The surface this binder covers is a patch of loops and helical turns on a blue (type 1) copper domain-containing protein from Pseudomonadota. Much of it is nonpolar, with polar and acidic side chains among the greasy ones. The binder is a 63-residue helical miniprotein. Every structure and binding effect described here is computed, and none is measured.

Target: MKPTNAALLIFIGSSFFSVAYGHGEEKHSEPREYDAVKTEFGSYEPTLVPDRTIEIGMSDNMRFTPSAIQVTAGEKIKFVLTNNGALKHEFVLGTPESLKDHAAMMIKFPNMEHEEPYMAHVSPGKSMDIVWQFSESGSFEFGCLLPGHFDAGMKGILAVK

Starting binder: MRRRREFIREAFEMMREARRRGKNRELGRFFFRMFRYYVKKGDLEKAEEFYESHKEEIERLLQ

Predicted structure:
């Protein structure tokens, strides 16, 4: 699927959920498929195989745990994002500027959904995975861009060395 | 103008109660803190949007 056809895309059928709802929803989410994407903070390809896994917790105190992460340029990371709170949270990779712009947009259009391989919306008690490759060194960020969460300090630092 | 003041007063009452006796005190403190923050900055549009974005969860805390 491309982001363009969400409603129809249900290519093979609207509900592959039999897998996701059975035993996966406590700890896993439905697999996500995306086209290749290249950004200034890294890239994604469908065949990307991660080098290692980083687990990140999200909680209703508006914090990520850990909130500072370092990776090596060229590394392919699988992020396992677990929401331990009662509110929905999200994880969005970006730059300081791109996150500020996105957060401002989300306040103005809170129901606009975006699905990109560098972000995840995680329901209470659930986990989701992101796989991402960090191509070049730099200082990047991640944040929860839901109304009030980013302003409350729900953000983290991601250094690529 | 007058409706906004009344809304702000009523929302503060609800948020204060959520903080004081809500089923999830951490969330109650978050809701009160952020609503107060936007109001004190004079960002009443953001205060309203913040409340509307979390209204269902705030109400659940008071059930």
């Amino acid at each position: 699927m491309k982001p363009t056809n969400a409603a129809l895309l249900i290519f093979i059928g609207s509900s592959f959920f039999s897998v996701a709802y059975g035993h996966g929803e406590e700890k896993h989410s439905e697999p996500r498929e995306y086209d290749a994407v290249k950004t200034e903070f890294g890239s994604y390809e469908p065949t990307l195989v991660p080098d290692r896994t980083i687990e990140i917790g999200m909680s209703d105190n508006m914090r990520f745990t850990p909130s500072a992460i370092q990776v090596t340029a060229g590394e392919k990371i699988k992020f396992v994002l677990t929401n331990n709170g009662a509110l929905k949270h999200e994880f969005v990779l970006g730059t300081p500027e791109s996150l500020k712009d996105h957060a401002a947009m989300m306040i103005k259009f809170p129901n606009m959904e975006h699905e990109e391989p560098y972000m995840a919306h995680v329901s209470p008690g659930k986990s989701m995975d992101i796989v991402w490759q960090f191509s070049e060194s730099g200082s990047f960020e991640f944040g929860c861009l839901l109304p009030g969460h980013f302003d409350a300090g729900m953000k983290g630092i991601l250094a690529v060395k | 103008m007058r409706r906004r003041r009344e809304f702000i007063r009523e929302a503060f009452e609800m948020m204060r109660e959520a903080r004081r006796r809500g089923k999830n005190r951490e969330l109650g403190r978050f809701f009160f803190r952020m609503f107060r923050y936007y109001v004190k900055k004079g960002d009443l549009e953001k205060a309203e949007e913040f409340y509307e974005s979390h209204k269902e969860e705030i109400e659940r805390l008071l059930q």

The binder's second helix meets the target's Asp60, Asn61, Met62, Leu87, His149, Asp151 and Ala152. Its third helix lies against the target's Leu87, Ile107 and the stretch from Pro147 to His149. Mutations are always in the binder, and each variant is compared with the parent, the best design up to that point.

Changing leucine 27 to asparagine, phenylalanine 30 to glutamine and phenylalanine 50 to isoleucine seems to diminish predicted affinity sharply. No reliable bound structure emerges. In the parent, Leu27 and Phe30 share the target's Leu87, while Phe50 covers its Pro147 and Gly148. Amides are probably poor substitutes on such nonpolar ground, though any of the mutations could be responsible.

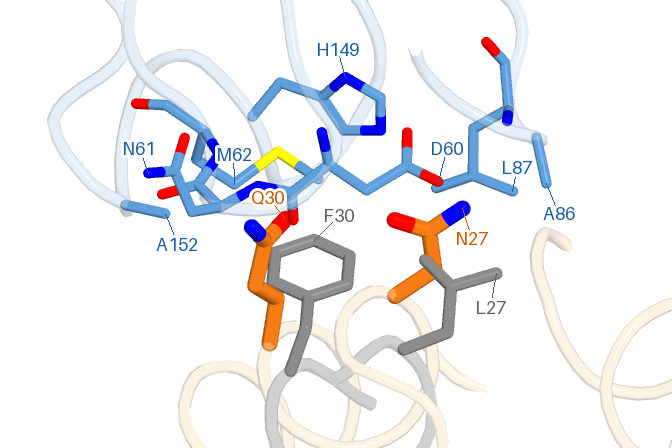
Phenylalanine 30 to glutamine and leucine 27 to asparagine are overlaid on the parent's pose near Met62, Leu87 and His149, with old side chains gray, new ones orange and target residues blue. In every panel, a dashed line is a polar contact in that particular model; only those that persist from model to model count as bonds in the text.

Take glutamate 26 to aspartate, phenylalanine 30 to methionine and tyrosine 38 to phenylalanine: this variant is predicted to bind much worse. Its placement is uncertain, although the changes look conservative. Aspartate shortens the side chain touching the target's Asn61, methionine replaces a flat ring with a flexible chain, and phenylalanine lacks the hydroxyl that hydrogen-bonds to the target's Asp151.

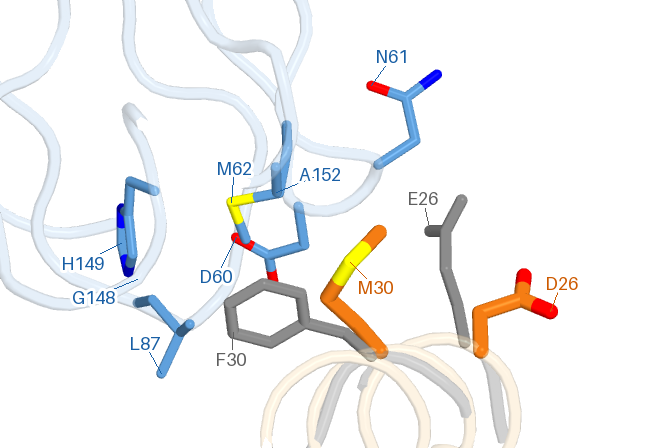
Phenylalanine 30 to methionine and glutamate 26 to aspartate are overlaid near the target's Asn61, Met62 and His149.

With leucine 27 to asparagine, phenylalanine 30 to arginine and glutamate 57 to methionine, the binder's modelled hold on the target is far weaker. All these positions touch the target's Leu87 in the parent. The variant has no dependable pose, but burying an amide and a charge against a leucine would plausibly cost more than methionine could repay.

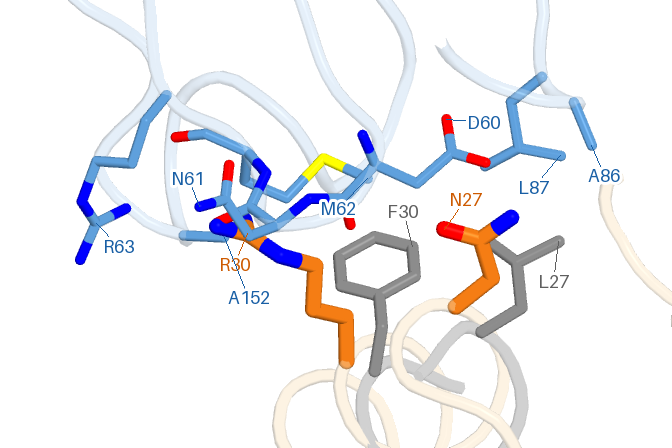
Phenylalanine 30 to arginine and leucine 27 to asparagine are overlaid near the target's Asp60, Met62 and Leu87.

For glutamate 26 to glutamine, phenylalanine 30 to methionine and methionine 34 to arginine, the computed verdict is strongly detrimental. The parent's Met34 rests on the target's Asp151 and Ala152. Arginine might be expected to pair with that aspartate, but no convincing complex forms. With Phe30 also replaced, we cannot judge the arginine alone.

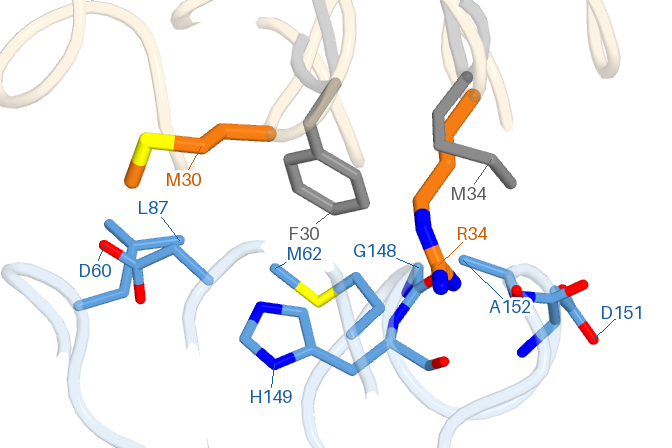
Phenylalanine 30 to methionine and methionine 34 to arginine are overlaid near the target's Met62, Asp151 and Ala152.

Relative to the parent, glutamate 26 to tyrosine, glutamate 49 to aspartate and serine 53 to leucine make the predicted interaction weaker. Tyr26 keeps the contact with the target's Asn61, and Leu53 keeps the one with its Pro147, so the added bulk finds no new partner. The shorter Asp49 only grazes the target's Ile107, which may account for some of the loss.

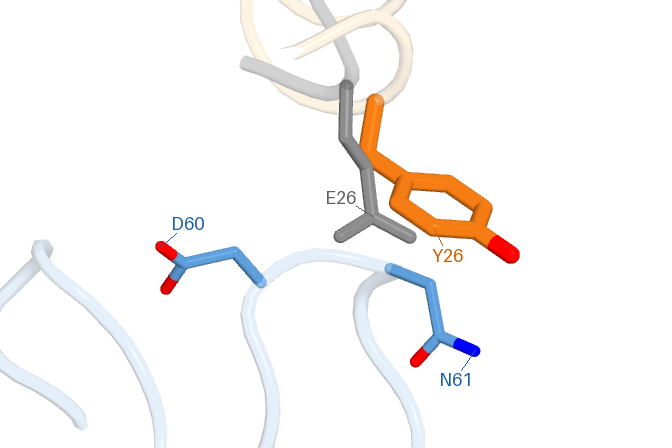
Glutamate 26 to tyrosine is shown beside the target's Asp60 and Asn61.

Asparagine 24 to valine, methionine 34 to histidine and serine 53 to tryptophan probably leave the binder attached much less tightly, by prediction. The binding mode becomes unclear. Asn24, in a loop, only brushes the target's Ala86, so suspicion falls more on the others: histidine is stiffer and more polar than methionine, and tryptophan may crowd the target's Pro147.

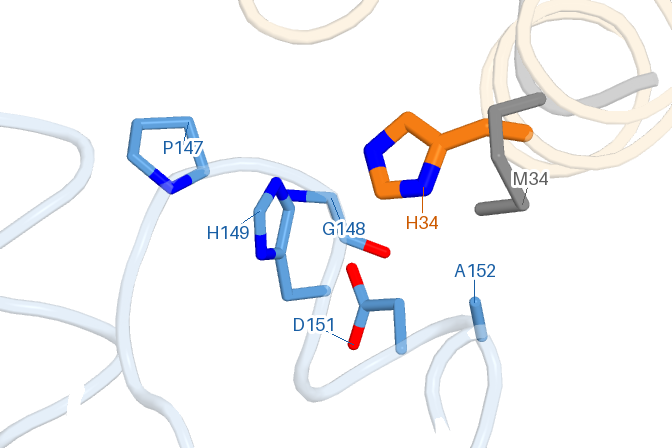
Methionine 34 to histidine is overlaid near the target's Asp151 and Ala152.

Changing lysine 46 to phenylalanine, glutamate 49 to histidine and glutamine 63 to arginine seems to enhance predicted affinity greatly. Lys46 hardly reached the target's Ile107 and Asp151, whereas Phe46 settles on its Ile107 and Pro147. Position 49 moves from Ile107 to the target's Pro110 and Pro147. Rings stack well on proline, so both may contribute. Position 63 has no lasting contact before or after, and Phe30 lets go of the target's Leu87. This variant becomes the parent.

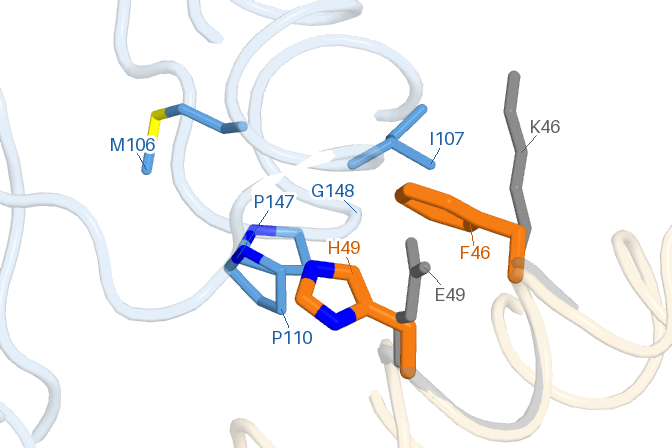
Glutamate 49 to histidine and lysine 46 to phenylalanine are shown by the target's Ile107, Pro110 and Pro147, with the old binder laid onto the new pose.

Take leucine 27 to arginine, histidine 49 to glutamate and glutamate 57 to arginine: the variant is expected to bind far worse. It cannot be placed with confidence. Reverting position 49 removes a ring from the target's prolines, and both arginines replace residues that lean on its Leu87. Any attraction to the target's nearby Asp60 apparently fails to compensate.

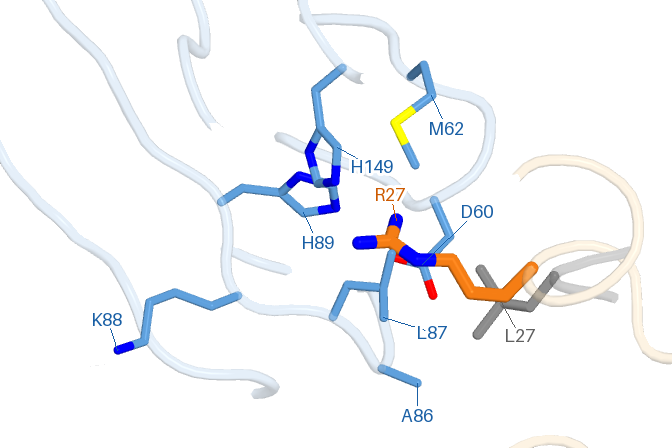
Leucine 27 to arginine is overlaid near the target's Asp60 and Leu87.

With phenylalanine 30 to methionine, phenylalanine 31 to histidine and phenylalanine 46 to tyrosine, the computed hold is much weaker. No trustworthy pose remains. In this parent, Phe30 spans the target's Met62, Gly148, His149 and Ala152, a broad site that likely suits a flat ring. The other mutations add polar atoms where the binder meets the target's Leu87 and Ile107.

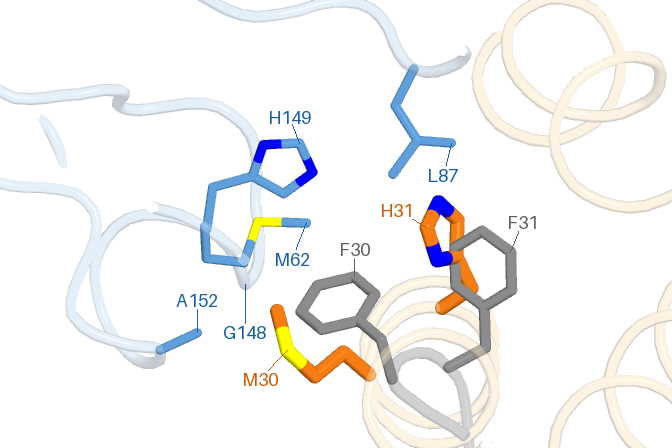
Phenylalanine 30 to methionine and phenylalanine 31 to histidine are shown near the target's Met62, Leu87 and His149.

For phenylalanine 31 to arginine, glutamate 56 to leucine and arginine 60 to serine, the predicted verdict is heavily unfavorable. The complex is poorly defined. Of these binder positions, only 31 steadily touches the target in the parent, so a charge replacing the ring on the target's Leu87 is the likeliest cause. Effects on the binder's own fold remain possible.

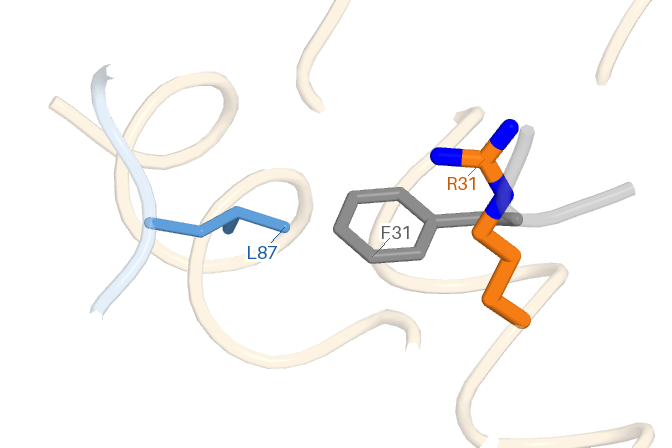
Phenylalanine 31 to arginine is overlaid beside the target's Leu87.

Against the parent, leucine 27 to valine, phenylalanine 50 to tyrosine and serine 53 to histidine make the modelled interaction far weaker. The pose is again unreliable. Valine has less reach toward the target's Leu87 and is less comfortable in a helix. The other mutations add size and polarity by the target's Pro147 and Gly148, where room may be limited.

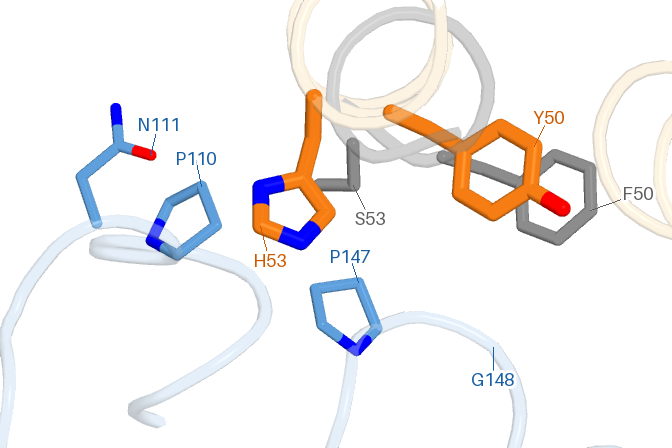
Phenylalanine 50 to tyrosine and serine 53 to histidine are shown near the target's Pro147 and Gly148.

Tyrosine 38 to histidine, histidine 54 to valine and arginine 60 to methionine probably leave the binder with a much looser computed grip. No clear docking survives. The parent's Tyr38 hydrogen-bonds to the target's Asp151, and its His54 to the backbone of the target's Pro147. Histidine may be too short for the first bond, and a valine side chain cannot make the second.

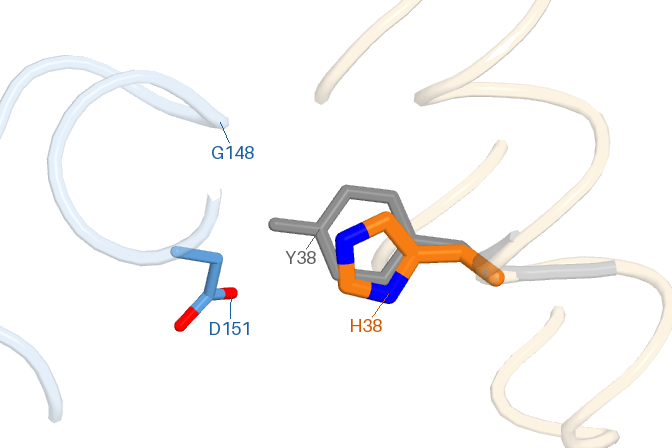
Tyrosine 38 to histidine is overlaid near the target's Gly148 and Asp151.

Changing glutamate 26 to leucine, tyrosine 51 to phenylalanine and arginine 60 to glutamate seems to enhance predicted affinity. In this parent Glu26 has no stable contact, while Leu26 lies against the target's Asp60 and Asn61. Removing a negative charge beside an aspartate may also help. Binder positions 51 and 60 stay off the target, though they could act indirectly. This variant is the new parent.

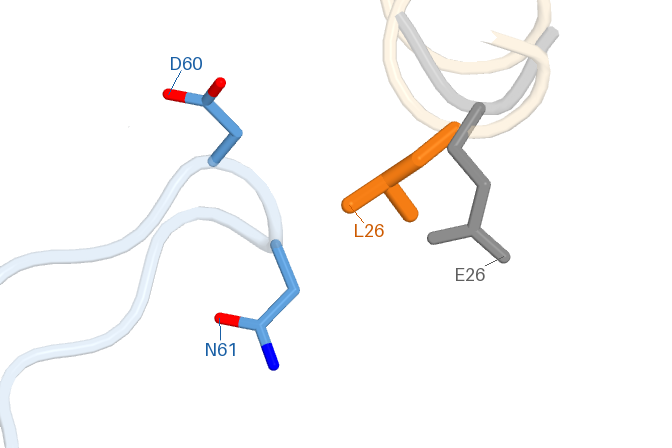
Glutamate 26 to leucine is shown beside the target's Asp60 and Asn61.

Take leucine 26 to glycine, phenylalanine 46 to lysine and serine 53 to alanine: predicted binding is much worse. Gly26 gives up the target's Asp60 and Asn61. Lys46 keeps the target's Ile107 and forms a salt bridge with its Asp151, but loses Pro147, which Ala53 still touches. Phe30 also slips off the target's Gly148 and Ala152. The ion pair apparently cannot make up for so much lost packing.

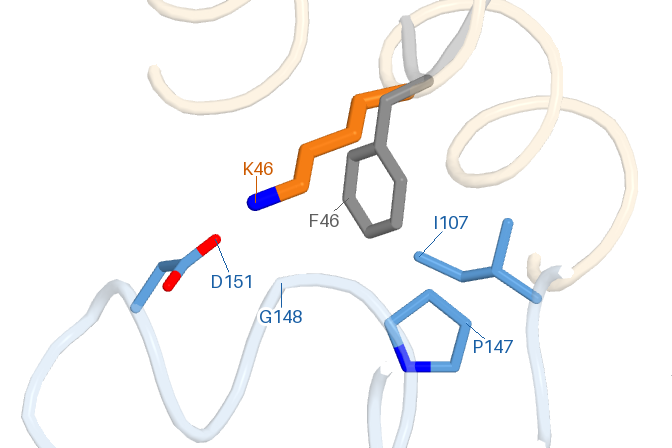
Phenylalanine 46 to lysine is shown among the target's Ile107, Pro147 and Asp151.

With leucine 26 to asparagine, serine 53 to leucine and glutamate 57 to lysine, the expected hold is far weaker. Asn26 loses the leucine's contacts, Leu53 stays on the target's Pro147, and Lys57 touches its Ala86 as well as Leu87. The whole binder shifts, so these local changes may be only part of the explanation.

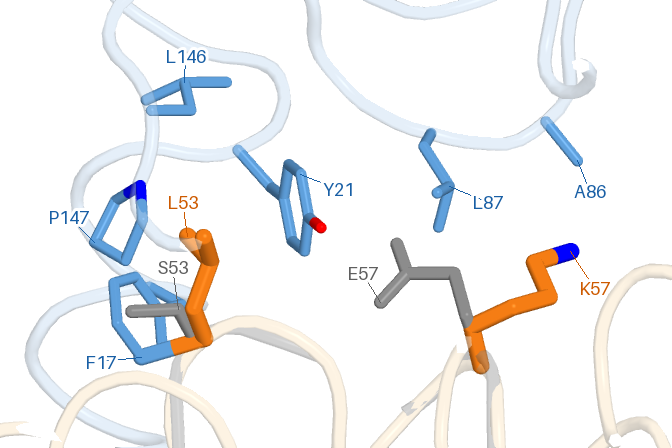
Serine 53 to leucine and glutamate 57 to lysine are shown near the target's Ala86, Leu87 and Pro147, with the old binder laid onto the new pose.

For phenylalanine 31 to tyrosine, histidine 49 to lysine and glutamate 57 to alanine, the modelled verdict is very detrimental. There is no credible bound arrangement to inspect. Plausibly, the added hydroxyl and the shortened position 57 both spoil the cover over the target's Leu87, while lysine offers no ring to its Pro147.

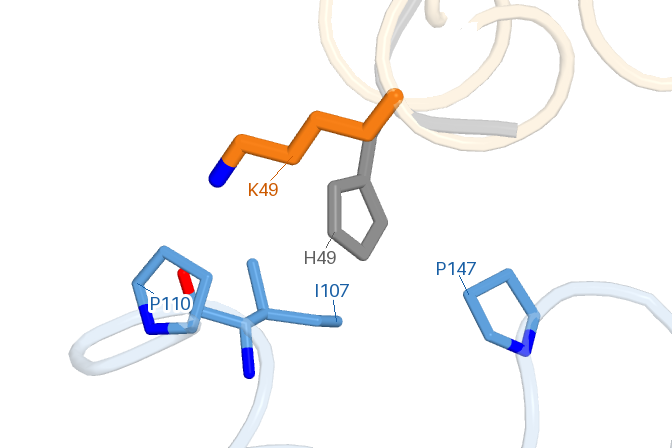
Histidine 49 to lysine is overlaid near the target's Ile107, Pro110 and Pro147.

The best design is therefore the parent carrying Leu26, Phe46, His49, Phe51, Glu60 and Arg63. It has a confidently modelled interface and is predicted to bind far better than the starting binder.

Final binder: MRRRREFIREAFEMMREARRRGKNRLLGRFFFRMFRYYVKKGDLEFAEHFFESHKEEIEELLR

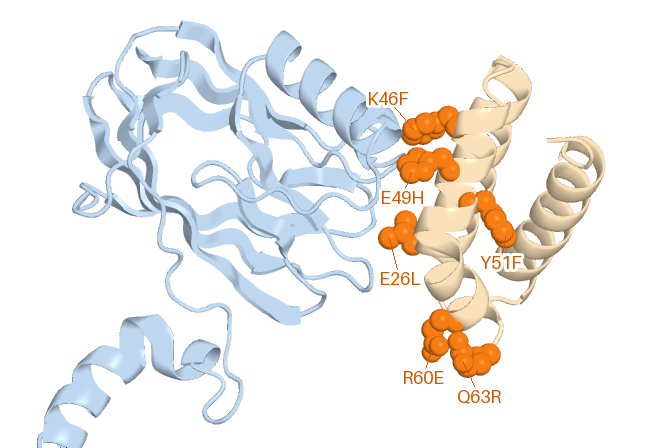
The final complex is shown with the target pale blue, the binder pale orange and side chains that differ from the start as orange spheres.

Since the mutations always come in groups, preferences at single positions are inferences. On the binder's second helix, the predictions favor leucine at 26 against the target's Asp60 and Asn61, Leu27 and Phe31 over its Leu87, Phe30 between its Met62 and His149, and Met34 by its Ala152. On the third helix they favor rings around the target's Pro147, from Phe46, His49 and Phe50, with a small residue such as serine at 53 and Glu57 retained beside the target's Leu87. The binder's Tyr38 and His54 supply hydrogen bonds to the target's Asp151 and Pro147 backbone.

The predictions argue against new charges or polar groups at binder positions 27, 30, 31 and 34, bulk at 53, and trading a well-packed ring for a salt bridge. Even mild changes to the phenylalanines deserve caution, since every variant that replaces one is predicted to bind far worse.